Nanobody replacements against a DUF167 family protein

The target is a DUF167 family protein from Rheinheimera, possibly a single domain of it: MLKPLPGGGFELRLYIQPGASRDQLVGLHDGAIKIAIKAPPVDGKANAYLQQLLADWFGVRKNQLQLVRGELNRQKTWHVAPPCQVPPEFSPYLEAL

The starting nanobody, numbered sequentially along the chain: QVQLVETGGGLVQAGGSLRLSCVASGGTVSTLRMGWFRQAPGKERDFVAGIFGGSGSTYYQDSVKGRFTISRDNAKNTVYLQMNSLKPEDTAVYYCKAIKVTRGIHPIFEKVWGRGTLVTVSS

The predicted pose of the binder on its target:
């Protein structure tokens, strides 16, 4: 899910499928946003790829993206620092305050 | 499908200006997420500036903020990078990038890169 944070910005709970043929929002997996990504299933490469991918999708700089949980797991929690806005593709996953 | 061609690179003195152009084909710049990246010798490709498709909102890497301006001309299907107050540290190959989104219940995001244009800033 995508959740607004009290100081501005958002928390993203993601479930990552690495090694996919394309980068794709796939739906929900156990309350997390399921994302297929082309990066190989190697921890450092997948996280670096995902950071830039999220920056592109949110229209923010890479340093506004912080991995806060799940460095070695498919379930990952990221924070997106303000200023930022919800991309239209993520609107279905936005939680109410 | 989407193809990007950069032009406008060259040699310029420090303090000078250049305008880079990125012409898109097979897609519409007003709906693509577009940006500029650069790769200095021996470095990884780094973000410079971006423009969000629908809203036209712009965002910049801190080191170029106030000196560079990204813009688009929908009639010419072109995105620009106006580079002012150039420094030797800005020397790099500059790449245009687009994100094509295939909408639907399972959106697909496709990255497209241009071939790059060399900018050399001499002191």
């Amino acid at each position: 899910m995508l959740k607004p944070l009290p100081g501005g910005g958002f928390e993203l709970r993601l479930y990552i499928q690495p090694g996919a043929s394309r980068d794709q929002l796939v739906g929900l997996h156990d309350g997390a946003i399921k994302i297929a990504i082309k990066a190989p299933p190697v921890d450092g490469k997948a996280n670096a790829y995902l950071q830039q991918l999220l920056a592109d999708w949110f229209g923010v700089r890479k340093n506004q993206l912080q991995l806060v949980r799940g460095e070695l797991n498919r379930q990952k929690t990221w924070h997106v620092a303000p200023p930022c806005q919800v991309p239209p593709e993520f609107s279905p996953y936005l939680e109410a305050l | 499908q989407v193809q990007l061609v950069e032009t406008g690179g060259g040699l310029v003195q420090a303090g000078g200006s250049l305008r880079l152009s990125c012409v898109a084909s097979g897609g519409t710049v007003s709906t693509l997420r577009m940006g500029w990246f650069r790769q200095a010798p021996g470095k990884e490709r780094d973000f410079v500036a971006g423009i969000f498709g629908g809203s036209g909102s712009t965002y910049y890497q801190d080191s170029v903020k106030g000196r560079f301006t990204i813009s688009r001309d929908n009639a010419k299907n072109t995105v620009y990078l106006q580079m002012n107050s150039l420094k030797p540290e800005d020397t790099a190959v500059y790449y245009c990038k687009a994100i094509k989104v295939t909408r639907g219940i399972h959106p697909i995001f496709e990255k497209v890169w241009g071939r790059g244009t060399l900018v050399t800033v001499s002191s």

All structures and effects on binding described here come from computer prediction, not laboratory measurement.

1. In the binder's CDR2, Y59 rests against target G59 and V60, while I99 in CDR3 touches target D56. What does Y59→E/I99→N do? Prediction: the pair is harmless but no real help, so the starting sequence remains the working design. E59 forms a salt bridge with target R61, and N99 hydrogen-bonds to the backbone of D56. However, the binder shifts, losing its salt bridges from R33 to target E89 and from D62 to R61. Gains and losses may simply cancel.

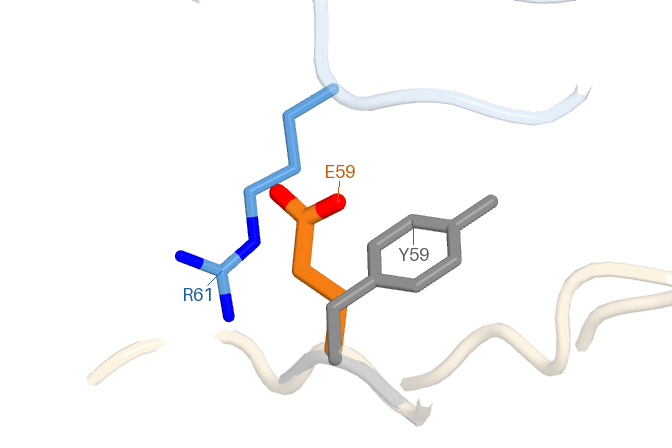
Y59→E near target R61, with the old binder overlaid on the new pose; close-ups show old side chains in gray, new ones in orange and target residues in blue. Throughout, dashed lines are the polar contacts of just the one model drawn; the text goes by what most predictions agree on, which may be fewer bonds.

2. Binder F109, in CDR3, makes a backbone-to-backbone hydrogen bond with target D23 and lies against L25, W57 and E89. How does F109→R fare? Prediction: computed binding goes down sharply, and the mutant is dropped. No reliable complex emerges, so there are no new contacts to inspect. A charged group is probably a poor substitute for an oily ring beside leucine and tryptophan, even with acidic residues nearby.

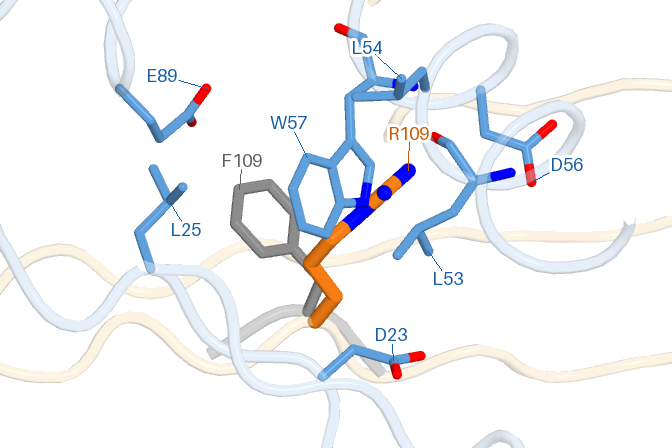
F109→R, overlaid on the earlier pose, among target D23, L25, L53, W57 and E89.

3. With binder Y59 still on target G59 and V60, and F109 on L25, W57 and E89, what follows from Y59→E/F109→S? Prediction: this mutant is expected to be a much weaker binder and is set aside. It has no dependable docked arrangement. Since E59 was tolerated in mutant 1, suspicion falls on serine, which is small and polar, although neither replacement is tested alone.

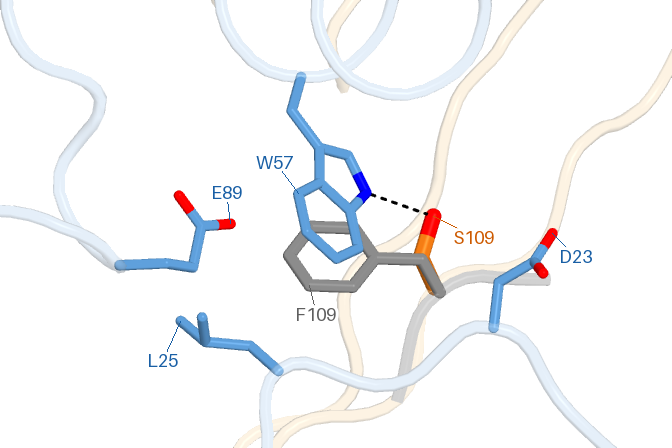
F109→S with target D23, L25, W57 and E89.

4. F52, in the binder's CDR2, sits against target F58 and G59. What happens with F52→N? Prediction: computed binding goes up, and this mutant becomes the working design. N52 keeps the contact with G59 and gives up F58. A compact polar amide may suit the exposed backbone around a glycine better than a bulky ring does, but the contacts alone do not explain the gain.

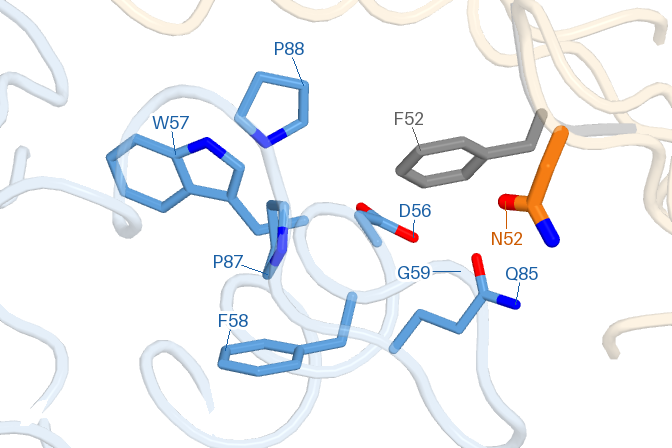
F52→N near target W57, F58, G59 and P87.

5. Binder P107, in CDR3, pairs its backbone with that of target L25 and touches both L25 and E89. What is the effect of P107→L? Prediction: the replacement is harmful, so proline stays. L107 makes the same contacts, but its neighbor H106 loses its backbone hydrogen bond and packing with target Q24, along with its bond to the V26 backbone, and forms a different bond to Q24. Proline's rigid ring probably holds the loop in register with this target strand.

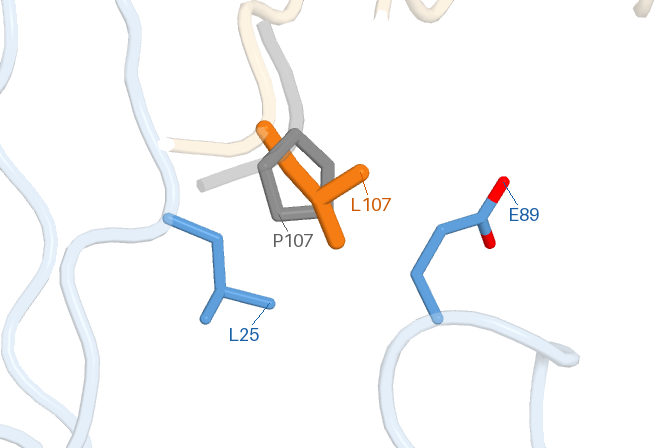
P107→L beside target L25 and E89.

6. In the working design, binder F109 retains its backbone bond to target D23 and now nestles against D23, L53, D56 and W57. What does F109→R do in this setting? Prediction: computed binding again goes down steeply, and the replacement is rejected. The mutant cannot be placed on the target with any certainty. Despite the flanking aspartates, the site appears to need a nonpolar side chain against L53 and W57.

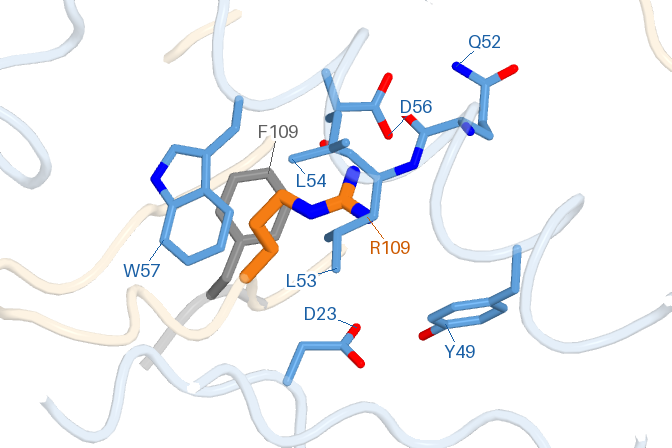
F109→R, superimposed on the preceding pose, with target D23, L53, D56 and W57.

7. Binder K97, in CDR3, forms a salt bridge with target D56, and P107 lies on L25 and E89. How does K97→Y/P107→E turn out? Prediction: the combination is very harmful and is not kept. No trustworthy complex is obtained. Tyrosine cannot supply the positive charge for D56, while glutamate removes proline's stiffness and would put a negative charge near E89. Either or both could be responsible.

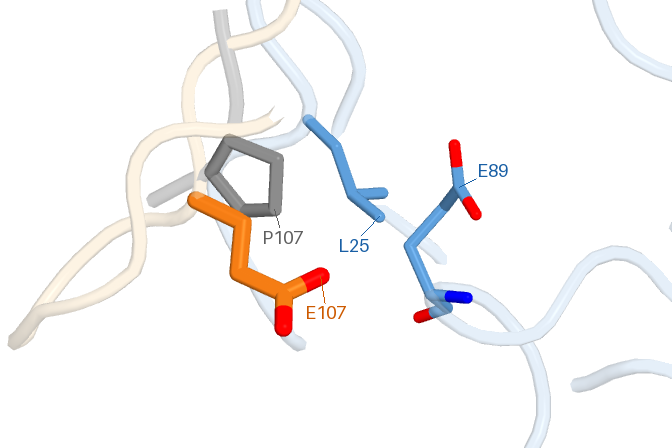
P107→E with target L25 and E89.

8. Binder F109 contacts target D23, L53, D56 and W57, whereas K111, also in CDR3, now only grazes Y49 and D56. What comes of F109→M/K111→R? Prediction: the mutant is expected to be a stronger binder, and both replacements enter the working design. M109 preserves the backbone bond to D23 and the packing against L53, D56 and W57. R111 makes salt bridges with D23 and D56 and hydrogen-bonds to Y49. Arginine's broad charged tip can reach several partners at once, and flexible methionine may fit the neighboring site well, but their contributions cannot be separated.

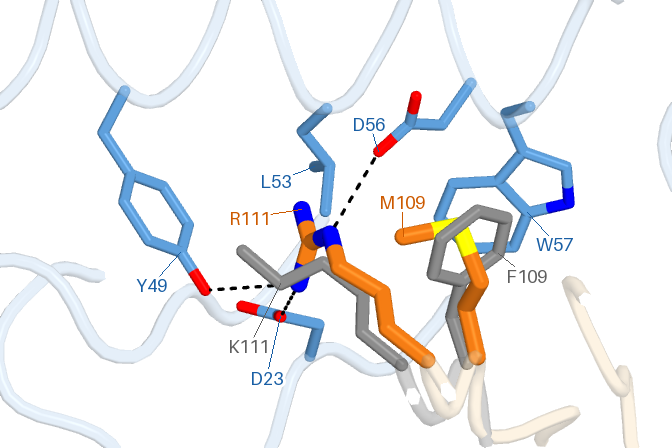
F109→M/K111→R among target D23, Y49, L53, D56 and W57.

9. Binder Y59 covers target G59 and V60, and K97 pairs with the charge of D56. Where does Y59→P/K97→L lead? Prediction: computed binding goes down, leaving the working design as it is. P59 touches target R61 instead, and L97 hardly reaches D56. The lost salt bridge is a plausible cause, but so is proline, which offers less surface than tyrosine and may strain the binder's backbone.

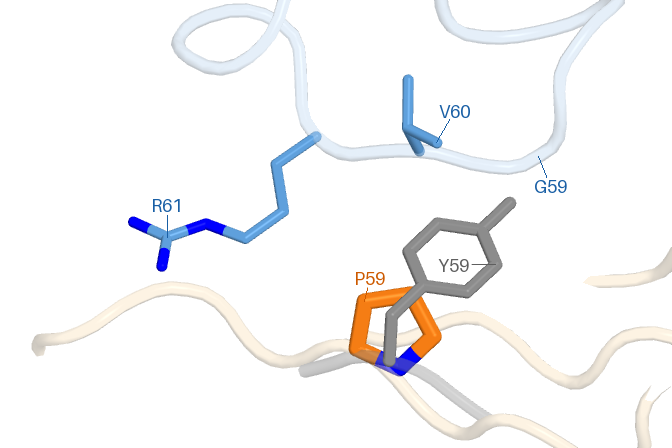
Y59→P near target G59, V60 and R61.

10. Binder R111 bridges target D23 and D56 and hydrogen-bonds to Y49. What does R111→M change? Prediction: a far weaker binder is expected, so arginine is retained. The mutant finds no convincing position on the target. Methionine is long but neutral and cannot replace these polar interactions. Since the earlier lysine also supported a complex, positive charge seems to be what this position needs between the aspartates.

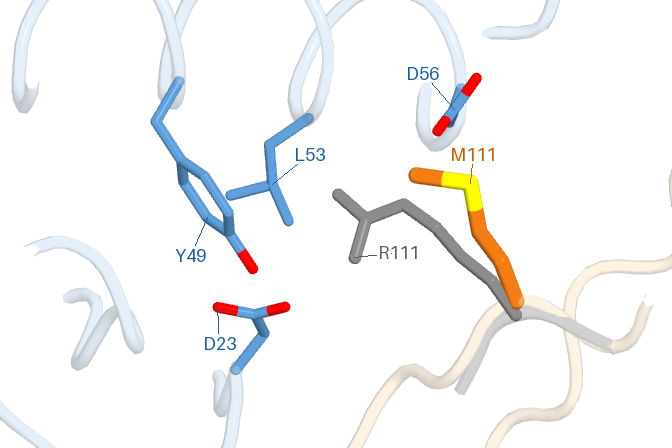
R111→M, laid over the earlier pose, with target D23, Y49, L53 and D56.

11. R33, in the binder's CDR1, leans on target W57, hydrogen-bonds to its backbone and forms a salt bridge with E89. What is the result of R33→Y? Prediction: the replacement is strongly harmful and is discarded. Y33 touches target G59 in place of those partners, and binder Y59 loses contact with V60. Arginine's reach and charge probably let it link W57 and E89 in a way that a stiff, neutral ring cannot.

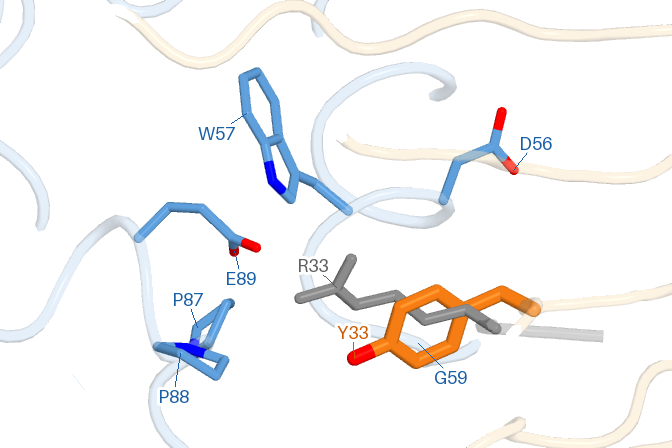
R33→Y near target D56, W57, G59 and E89.

12. Binder V101, in CDR3, rests on target E89. How does the similarly shaped V101→T compare? Prediction: computed binding is essentially unchanged, and valine stays. T101 keeps the packing and adds a hydrogen bond to E89. Elsewhere, binder Y59 gains contact with target R61, and binder K65 no longer sits near that like charge. The new bond may only repay the cost of drawing water away from the polar groups.

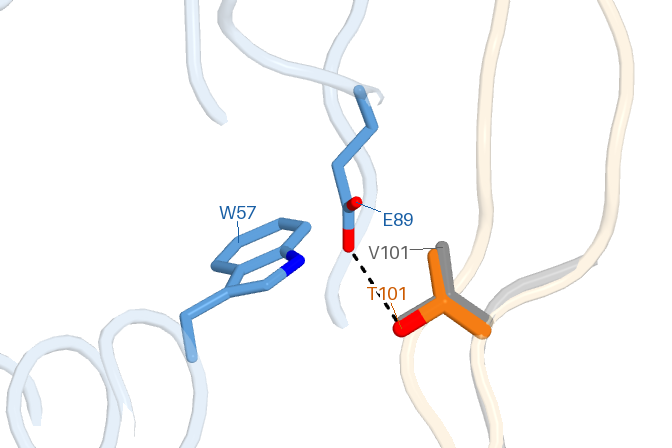
V101→T beside target W57 and E89.

13. Binder P107 still touches target L25 and E89, with a backbone bond to L25. What happens with P107→M? Prediction: this mutant is expected to be a weaker binder and is not carried forward. M107 reproduces those contacts, yet binder H106 loses its backbone hydrogen bond to target Q24. Leucine cost the same bond, which supports the idea that proline matters by shaping the loop for its neighbor.

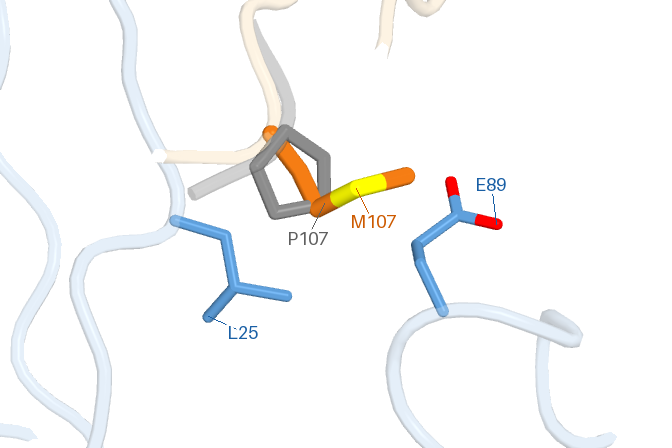
P107→M with target L25 and E89.

14. I105, in the binder's CDR3, only brushes target L25. What is the consequence of I105→V? Prediction: the replacement is harmless, with no clear benefit, and the working design keeps isoleucine. V105 is just as marginal a contact for L25. Trimming one carbon probably matters little at the fringe of the interface.

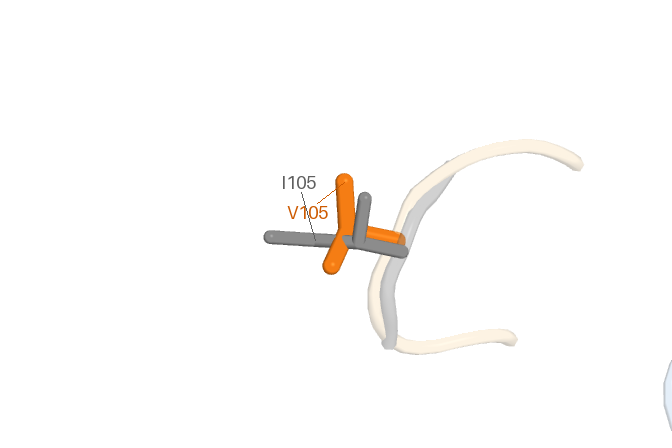
I105→V, with no target residue near enough to be drawn.

15. Binder M109 bonds to the backbone of target D23 and fits against L53, D56 and W57. What does M109→L bring? Prediction: the replacement is helpful, and L109 joins the working design. Its partners are exactly those of methionine, so the contacts do not account for the difference. Branched leucine may fill the site more snugly, or lose less freedom of movement on binding.

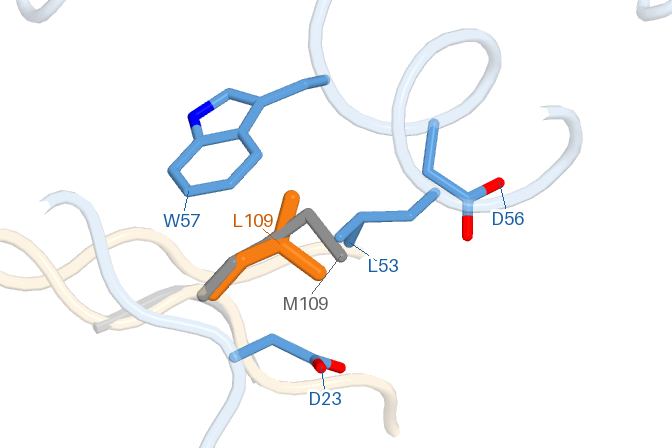
M109→L among target D23, L53, D56 and W57.

16. Binder V101 touches target E89, and L109 sits against L53, D56 and W57. How does V101→I/L109→F fare? Prediction: computed binding goes down a long way, and neither replacement is kept. I101 extends to W57 as well as E89, while F109 holds the backbone bond and adds packing on D23. Enlarging both side chains may crowd the area around W57. Phenylalanine was accommodated in earlier designs and isoleucine is not tested alone, so neither can be singled out.

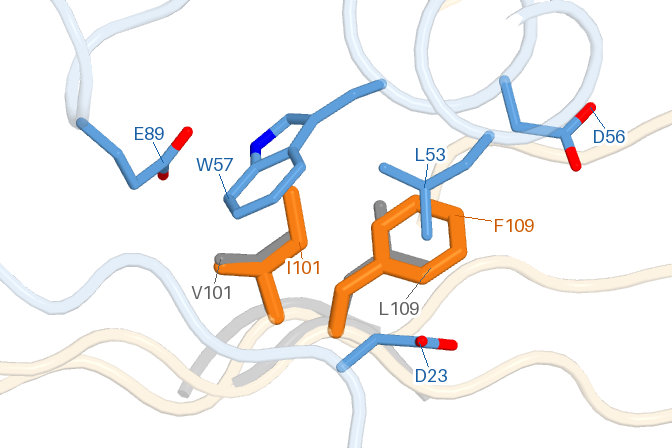
V101→I/L109→F with target D23, L53, D56, W57 and E89.

The best design overall is mutant 15, which carries F52→N/F109→L/K111→R relative to the start. It has a confidently modelled interface and is expected to be a much stronger binder than the starting nanobody.

Its sequence is: QVQLVETGGGLVQAGGSLRLSCVASGGTVSTLRMGWFRQAPGKERDFVAGINGGSGSTYYQDSVKGRFTISRDNAKNTVYLQMNSLKPEDTAVYYCKAIKVTRGIHPILERVWGRGTLVTVSS

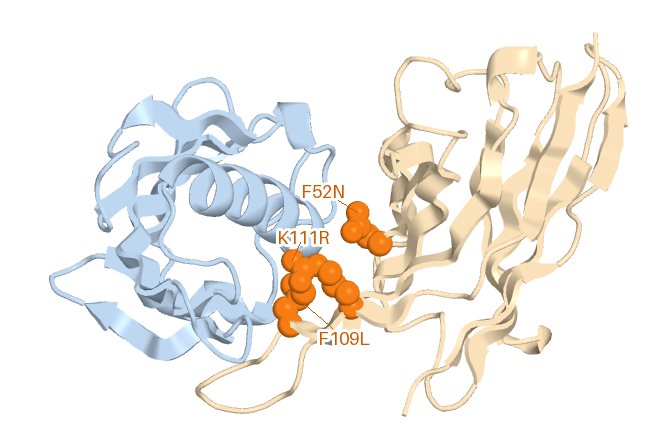
The whole final complex, with the target in pale blue, the binder in pale orange and side chains that differ from the start as orange spheres.

For this target, the predictions favor a hydrophobic anchor flanked by positive charges. Binder position 109 supplies the anchor against target L53 and W57, with leucine preferred to methionine. Arginine at 111 engages target D23, D56 and Y49, and arginine at 33 links the W57 backbone with E89. Binder K97 also pairs with D56, although its importance is never tested alone.

The predictions also favor proline at 107, which appears to keep binder residues 106 to 109 aligned for backbone hydrogen bonds along target D23 to V26. At binder position 52, asparagine is preferred to phenylalanine and, in the best design, hydrogen-bonds to the backbone of target G59. Positions 101 and 105 accept threonine and valine, respectively, without benefit.

The changes to avoid, on these predictions, are arginine and probably small polar residues at 109, neutral replacements for R33 or R111, loss of the proline at 107, and added bulk at 101 and 109 together.